The target is the glycine cleavage T C-terminal barrel domain-containing protein.

Target sequence: MTCLTLDDPDAIALDRTPILDGETTVGYVTSAEYGYSVGRCIAYGYLPTEYTDPGTSLEIQYENERYAATVRETPLFDPDGDRL

Starting binder sequence: GLSRKEQIALAPFLLALFIRSGLLSLKNGREIIRAFRKEIENRPGMSHSEFRKRFLATIKNVIPSIDVSRLEQEFEANFPEAEPRLERAKRRQ

Predicted structure:
Amino acid sequence: MTCLTLDDPDAIALDRTPILDGETTVGYVTSAEYGYSVGRCIAYGYLPTEYTDPGTSLEIQYENERYAATVRETPLFDPDGDRL
Amino acid sequence: GLSRKEQIALAPFLLALFIRSGLLSLKNGREIIRAFRKEIENRPGMSHSEFRKRFLATIKNVIPSIDVSRLEQEFEANFPEAEPRLERAKRRQ
């Protein structure tokens, strides 16, 4: 399982959404949460090994919108993170 | 009451649920987050009822045409005031 952060701090990550490299679906988001210390939503998902290098730029799609996401090391440490 | 961290994390969580249910769009969700972050910028925290009031008011301001009854219903379904700690305590007994 791979961790991504949304590049836009105001963007909302949604589960069950495709992860794209250009026009190609390369994975999908399985869960998402807000990362308080990183100040943005975190998406967790499945990606092929060749897409899991931290710093890799991908997109997450919902309907007709695409949102830039960056692959992060796993697990992403968030010492001030809250659960709901 | 809600801590500042809880307020910041809860808003995108609830908006994701509302988007999935078709109540609002992802674009609207981004606008609501921006507006709500600004609304709570200098607040240390707030009660459940105050969070509900301000969060729903922010949504109504961004989307004046929103179905208010459905918005309130979805909020209560996903973040009911009466359940979180009381029901957790009952289940632990």

Every structure and binding outcome here is a prediction, with no experimental measurement behind it.

## Variant 1: Ile33→Leu

Ile33, in the binder's second helix, packs against target Asp10 and Ile12. In simulations of the complex, the Ile33→Leu variant is predicted to bind more favorably than the starting sequence. Leucine touches only Asp10, while the backbone of binder Lys27 gains a hydrogen bond to target Glu65. Moving the side-chain branch may let the helix settle differently. This variant becomes the parent sequence.

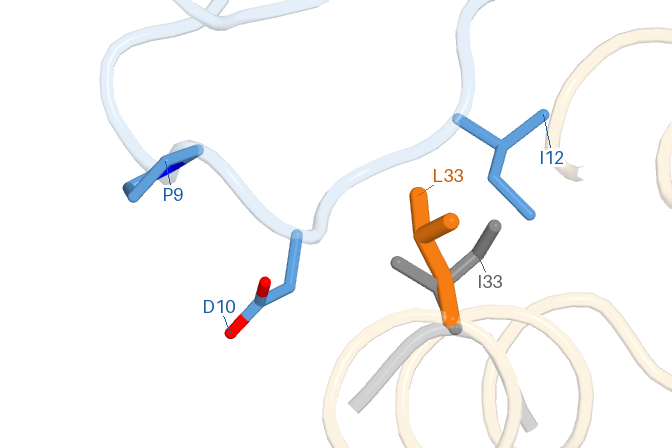
Ile33→Leu beside target Pro9, Asp10 and Ile12, with the old side chain gray, the new one orange and target residues blue. Dashes in these pictures mark polar contacts in a single prediction; the description keeps to bonds found in a majority of the models.

## Variant 2: Glu6→Asp

Glu6, in the binder's first helix, rests against target Leu84. According to the structural model, Glu6→Asp leaves predicted binding essentially unaffected. The shorter acid only grazes Leu84, suggesting that this contact matters little. The parent sequence stays.

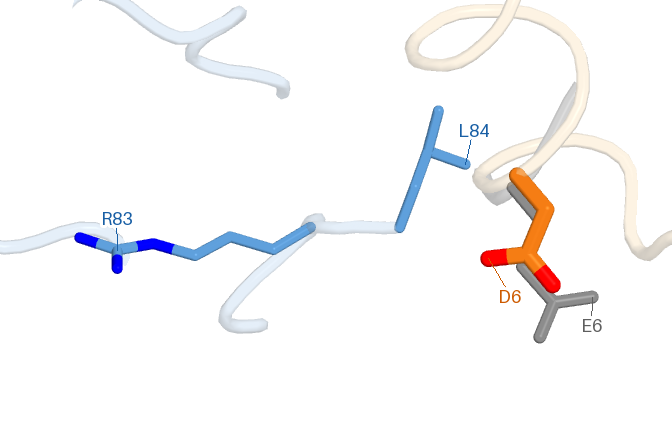
Glu6→Asp near target Arg83 and Leu84.

## Variant 3: Glu6→Arg and Arg34→Ile

Binder Glu6 touches target Leu84, and Arg34, in the second helix, lies against target Asp10. Together the substitutions probably impair binding severely, the model predicts. Arg6 finds no stable partner, Ile34 still touches Asp10, and binder Leu26 and Lys27 lose target Glu65. Reversing one charge or removing the other beside an acid could be responsible. Neither substitution is kept.

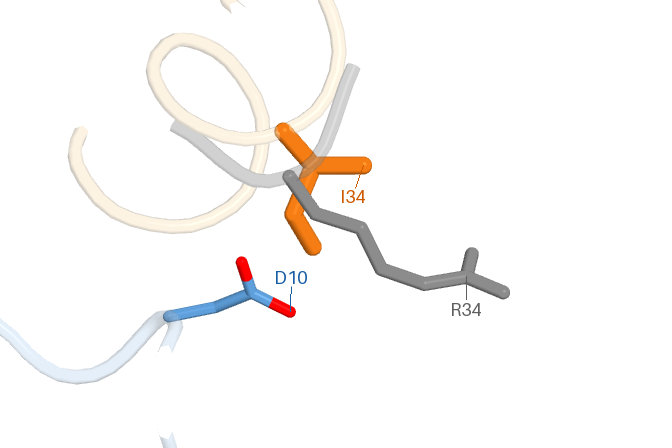
Arg34→Ile beside target Asp10.

## Variant 4: Arg20→Ser and Arg34→Tyr

Arg20, in the binder's first helix, forms a salt bridge and a backbone hydrogen bond with target Asp15, despite the like charge of target Arg16 nearby. Binder Arg34 touches target Asp10. The doubly substituted form is predicted to grip the target far less tightly, and it is dropped. No reliable bound arrangement emerges. Removing two positive charges that face target acids is a plausible cause, though their shares cannot be separated.

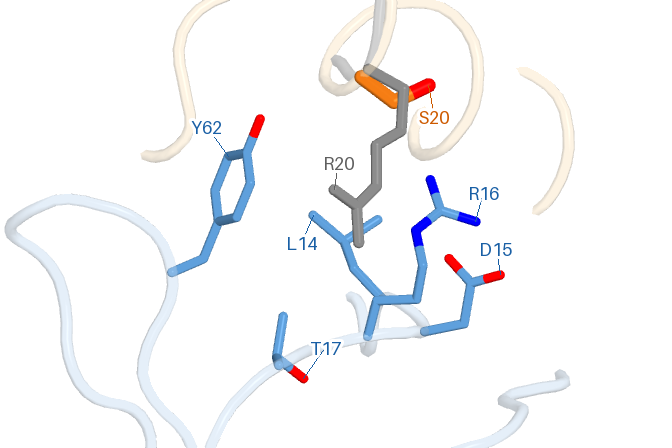
Arg20→Ser near target Asp15 and Arg16, with the variant overlaid on the earlier design's pose.

## Variant 5: Glu6→Leu

Here the binder's Glu6, which touches target Leu84, becomes hydrophobic. Note that Glu6→Leu is expected to weaken the complex greatly. The model cannot place the binder with confidence, although pairing two leucines might seem attractive. Since aspartate is tolerated, the negative charge may matter, but the contacts do not show why. The parent sequence stands.

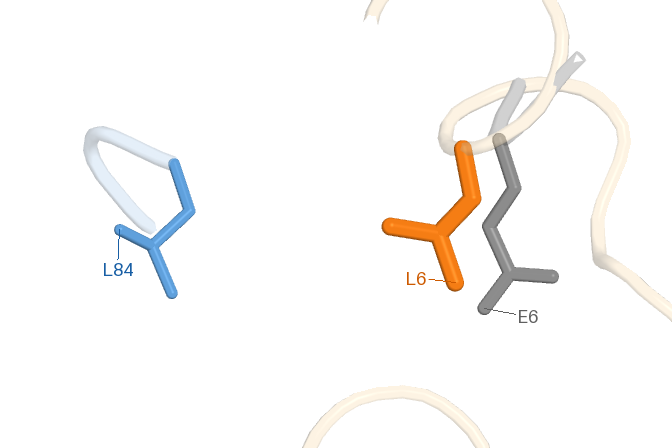
Glu6→Leu near target Leu84.

## Variant 6: Ala9→Thr and Arg20→Lys

Ala9, in the binder's first helix, sits against target Tyr34 and Leu84, while Arg20 pairs with target Asp15. In simulations, this variant is predicted to bind about as favorably as the parent sequence, which is retained. Thr9 only brushes Tyr34. Lys20 keeps both bonds to Asp15 and touches target Leu14, so another long, positive side chain seems able to serve here.

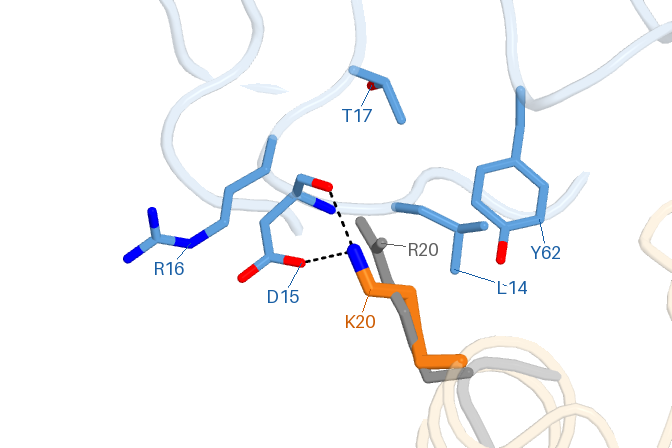
Arg20→Lys near target Leu14, Asp15 and Arg16.

## Variant 7: Arg30→Glu and Arg37→Leu

In the binder's second helix, Arg30 forms a salt bridge with target Asp8 and touches Asp10 and Ala11. Arg37 bridges to target Asp10 and hydrogen-bonds to Tyr34 and the backbones of Pro9 and Gly39. According to the model, these substitutions sharply decrease predicted binding, leaving no dependable docked structure. The pair removes both salt bridges and adds an acid facing an acidic loop, which probably explains the loss. Both are discarded.

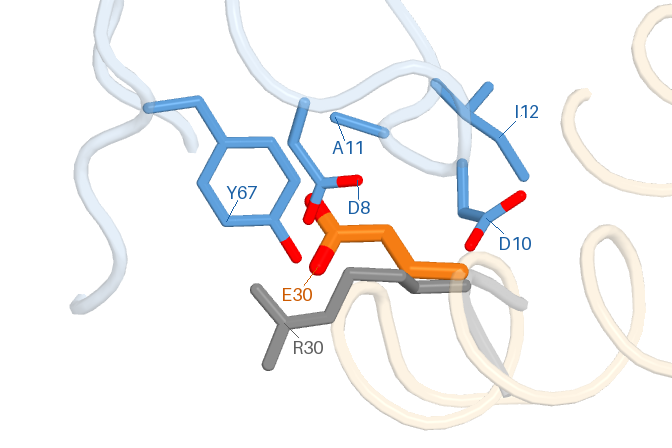
Arg30→Glu near target Asp8 and Asp10, with the variant overlaid on the earlier design's pose.

## Variant 8: Lys5→Pro and Glu6→Asp

Early in the binder's first helix, Lys5 contacts target Tyr36 and Glu6 contacts target Leu84. The pair probably makes little difference to predicted binding. Pro5 still meets Tyr36, while Asp6 has no lasting contact. Proline is often tolerated in a helix's first turn, which may apply here. The parent sequence is unchanged.

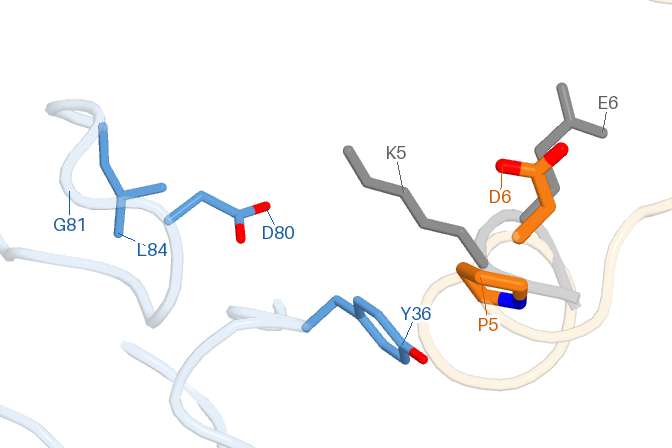
Lys5→Pro and Glu6→Asp near target Tyr36 and Leu84.

## Variant 9: Lys27→Arg and Pro84→Arg

Lys27, in the binder's second helix, hydrogen-bonds through its backbone to target Glu65. Binder Pro84, in the fourth helix, has no regular target contact. The form carrying both arginines is predicted to grip the target more tightly.

Arg27 makes a salt bridge with Glu65, while Arg84 stays off the interface. The first helix also shifts its contacts: Phe13 gains target Glu33 and Tyr34, Ile19 gains target Leu14, and Ile8 loses target Tyr34 and Tyr36. The salt bridge may help, but neither substitution is tested alone. Both enter the parent sequence.

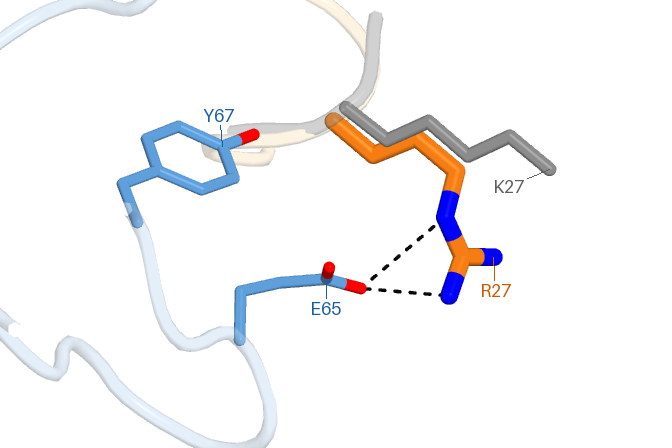
Lys27→Arg near target Glu65 and Tyr67.

## Variant 10: Ala16→Gln and Leu33→Asn

Ala16, in the binder's first helix, scarcely reaches target Ile12, Ala13 and Leu14. Binder Leu33 rests on target Asp10. The two substitutions are expected to strengthen the complex.

Gln16 packs against Ile12 and Leu14 and hydrogen-bonds to the backbones of target Ala13 and Ala32. Asn33 bonds to the Asp10 backbone and touches Asp10 and Ile12. Both amides appear to satisfy backbone groups that hydrocarbon side chains cannot, outweighing some contacts lost at the binder's C-terminus. They share the credit and join the parent sequence.

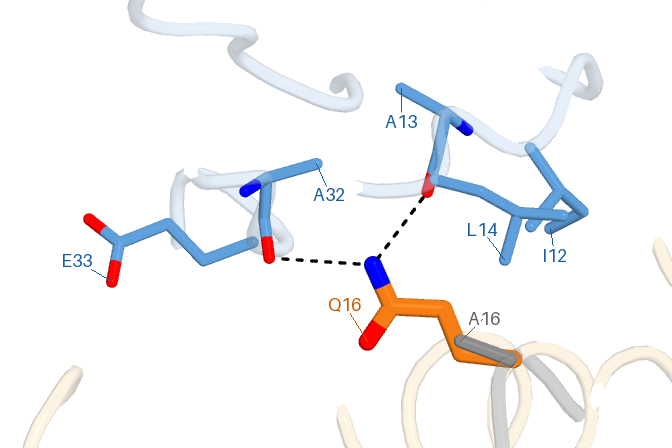
Ala16→Gln among target Ile12, Ala13, Leu14 and Ala32.

## Variant 11: Phe13→Thr and Arg20→Lys

Binder Phe13 lies against target Glu33 and Tyr34, and Arg20 engages target Leu14 and Asp15. In simulations, this variant is predicted to bind less favorably than the parent sequence, and it is set aside. Thr13 hardly reaches Tyr34, and Lys20 keeps only its salt bridge. Because lysine was tolerated earlier, losing the aromatic ring is the likelier cause.

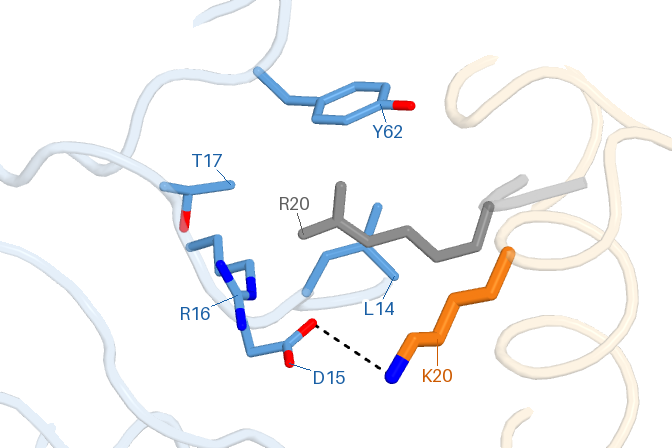
Arg20→Lys beside target Leu14 and Asp15.

## Variant 12: Leu24→Ile and Leu26→Met

Binder Leu24 sits in a loop without steady target contact. Leu26, in the second helix, nestles among target Ile12, Leu14, Tyr62, Glu65 and Tyr67. According to the model, the substitutions leave predicted binding about the same. Ile24 stays unengaged. Met26 loses Glu65 and a backbone hydrogen bond to Tyr67 but still touches all four hydrophobic partners, which apparently suffices. Neither is adopted.

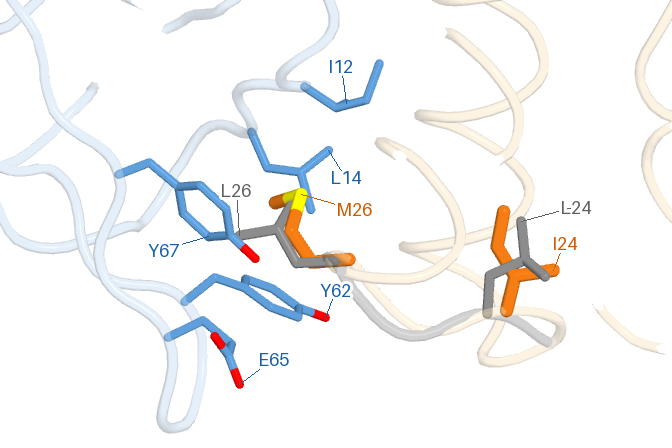
Leu26→Met and Leu24→Ile with target Ile12, Leu14, Tyr62 and Tyr67.

## Variant 13: Arg27→His

Binder Arg27 packs against target Glu65 and forms a salt bridge with it. Arg27→His probably makes no real difference to computed binding. Histidine leaves only a backbone hydrogen bond to Glu65, so the salt bridge looks dispensable and may not explain variant 9. The parent sequence keeps arginine.

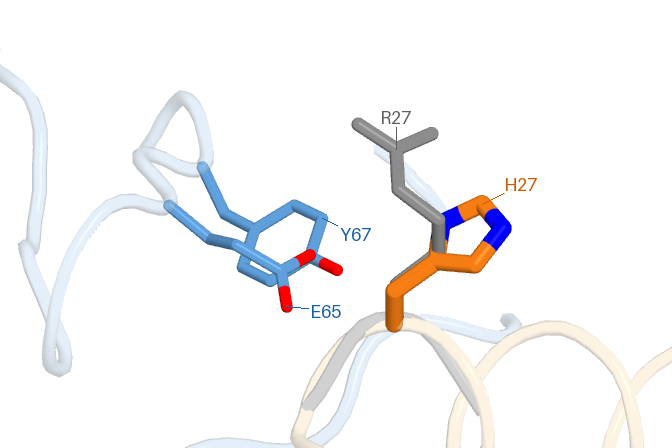
Arg27→His near target Glu65 and Tyr67.

## Variant 14: Ala9→Tyr and Leu26→Met

Binder Ala9 now lies against target Tyr34 and Tyr36, while Leu26 occupies the patch around target Leu14 and Tyr62. This form is predicted to grip the target much less tightly and is not kept. Tyr9 touches both of alanine's partners, but binder Phe13 loses target Glu33 and Tyr34. Met26 packs as it did in variant 12, so suspicion falls on the tyrosine.

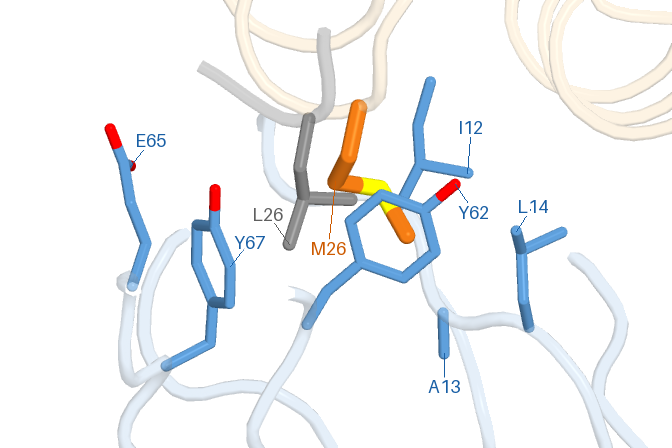
Leu26→Met among target Ile12, Leu14, Tyr62 and Tyr67.

## Variant 15: Ala9→Tyr

This time only binder Ala9, against target Tyr34 and Tyr36, changes. Note that Ala9→Tyr alone is expected to weaken the complex severely. The ring meets both tyrosines, but binder Phe13 again loses its contacts, and Arg20 loses its hydrogen bond to the target Asp15 backbone. The bulk probably wedges the first helix out of position. Alanine stays.

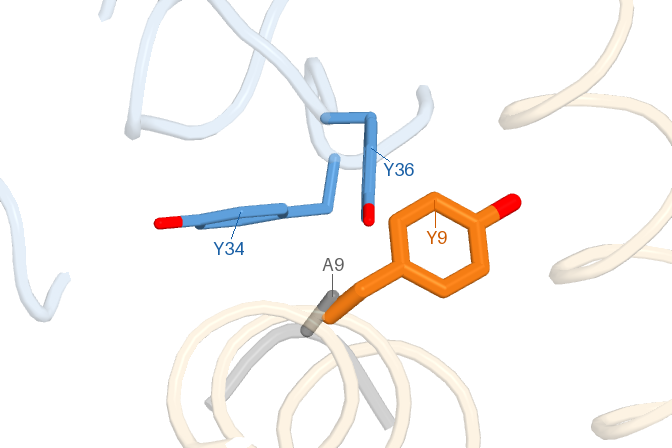
Ala9→Tyr against target Tyr34 and Tyr36.

## Variant 16: Ala9→Tyr and Arg20→Lys

Binder Ala9 faces target Tyr34 and Tyr36, and Arg20 holds target Leu14 and Asp15. In simulations, this variant is predicted to bind far less favorably than the parent sequence. Lys20 retains Leu14 and the salt bridge but not the backbone hydrogen bond, and binder Phe13 again loses its partners. Tyr9 is probably enough to explain the result, and the pair is dropped.

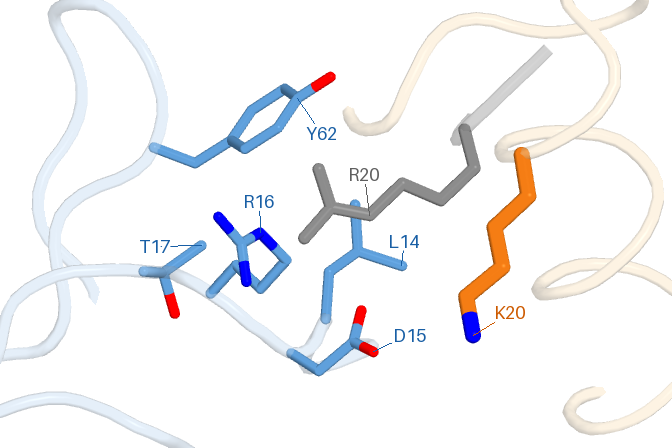
Arg20→Lys with target Leu14, Asp15 and Arg16.

## Variant 17: Gln16→Leu and Arg92→Ile

Binder Gln16 bonds to the backbones of target Ala13 and Ala32, and Arg92, in the fourth helix, forms a salt bridge with target Glu33. According to the model, the substitutions greatly decrease predicted binding. Leu16 touches only target Ile12, and Ile92 just skims target Asp78 and Leu84. Neither side chain can make the lost polar bonds, so either could be responsible. The parent sequence is retained.

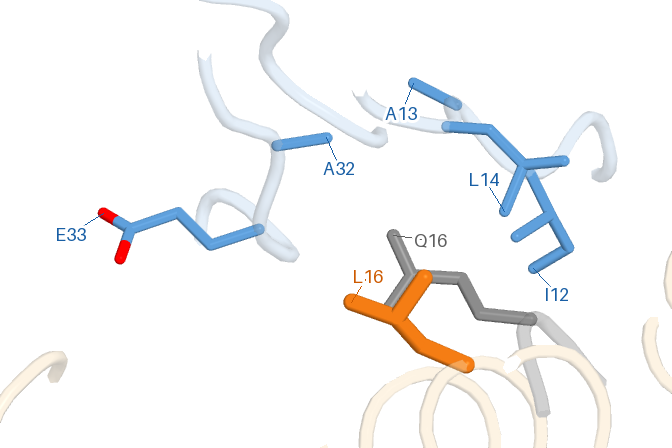
Gln16→Leu near target Ile12, Ala13 and Ala32.

## Variant 18: Glu6→Asp and Leu26→Met

Binder Glu6 now touches target Tyr36, and Leu26 sits among target Ile12, Leu14, Tyr62, Glu65 and Tyr67. The pair probably leaves modelled binding much as it was. Asp6 hydrogen-bonds to Tyr36, and Met26 keeps the hydrophobic contacts. Preserving each position's chemical character seems sufficient, and neither substitution is carried forward.

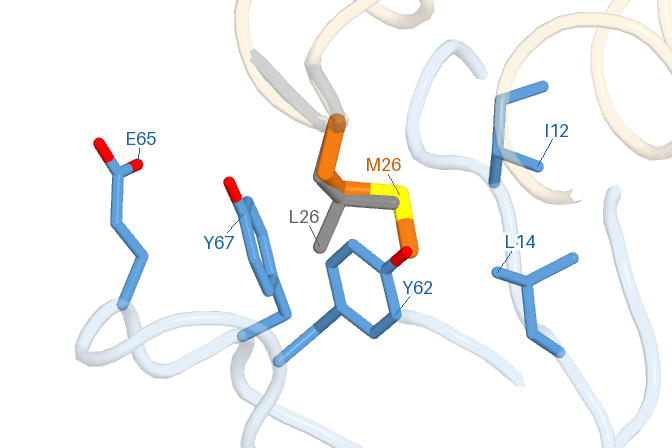
Leu26→Met beside target Leu14, Tyr62 and Tyr67.

## Variant 19: Pro12→Trp and Gln16→Val

In the binder's first helix, Pro12 rests on target Tyr34, while Gln16 bonds to the target backbone at Ala13 and Ala32. This form is predicted to grip the target far less tightly and is discarded. Trp12 spreads across target Ile12, Glu33, Tyr34 and Cys41, but Val16 loses both hydrogen bonds, and binder Phe13, Leu15 and Ile19 lose contacts. Crowding, the missing amide, or both may be the cause.

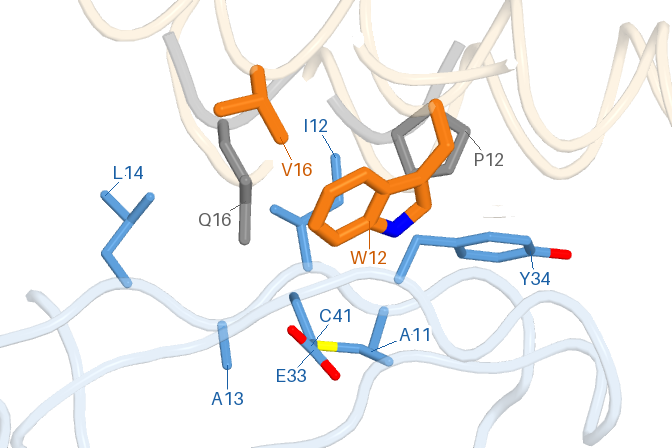
Pro12→Trp and Gln16→Val near target Ile12, Glu33, Tyr34 and Cys41.

## What the target asks of a binder

The best design is variant 10, carrying Ala16→Gln, Lys27→Arg, Ile33→Asn and Pro84→Arg. It is predicted to bind far better than the start, with a confidently modelled interface.

Final binder sequence: GLSRKEQIALAPFLLQLFIRSGLLSLRNGREINRAFRKEIENRPGMSHSEFRKRFLATIKNVIPSIDVSRLEQEFEANFPEAERRLERAKRRQ

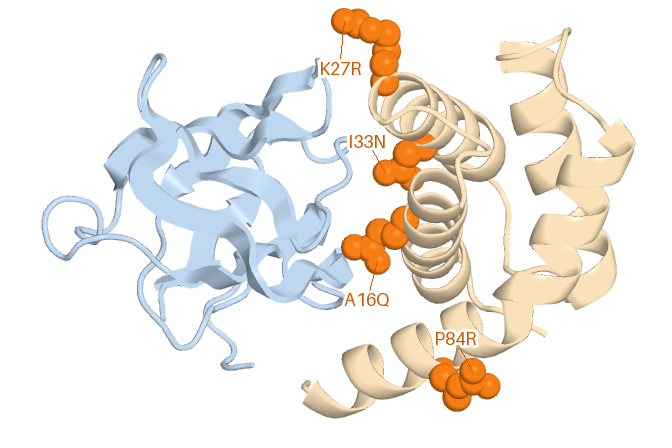
The final complex, with the target pale blue, the binder pale orange and side chains that differ from the start as orange spheres.

The predictions favor positive side chains facing the target's acids: binder Arg30, Arg34 and Arg37 at the Asp8–Asp10 loop, and arginine or perhaps lysine at position 20 for Asp15. They favor amides at binder positions 16 and 33 that bond to the target backbone. Hydrophobic packing comes from binder Ile19 and leucine or methionine at 26, around target Ile12, Leu14 and Tyr62, and from Phe13 against target Tyr34. Many of these preferences rest on paired substitutions, so their individual weights are uncertain.

Binder position 9 appears to need a small side chain and position 6 an acid, while 5, 24 and 27 tolerate the alternatives tried. The predictions argue against bulk at 9 and possibly 12, hydrophobic replacements at 6 or 16, and stripping positive charge from beside the target's aspartates.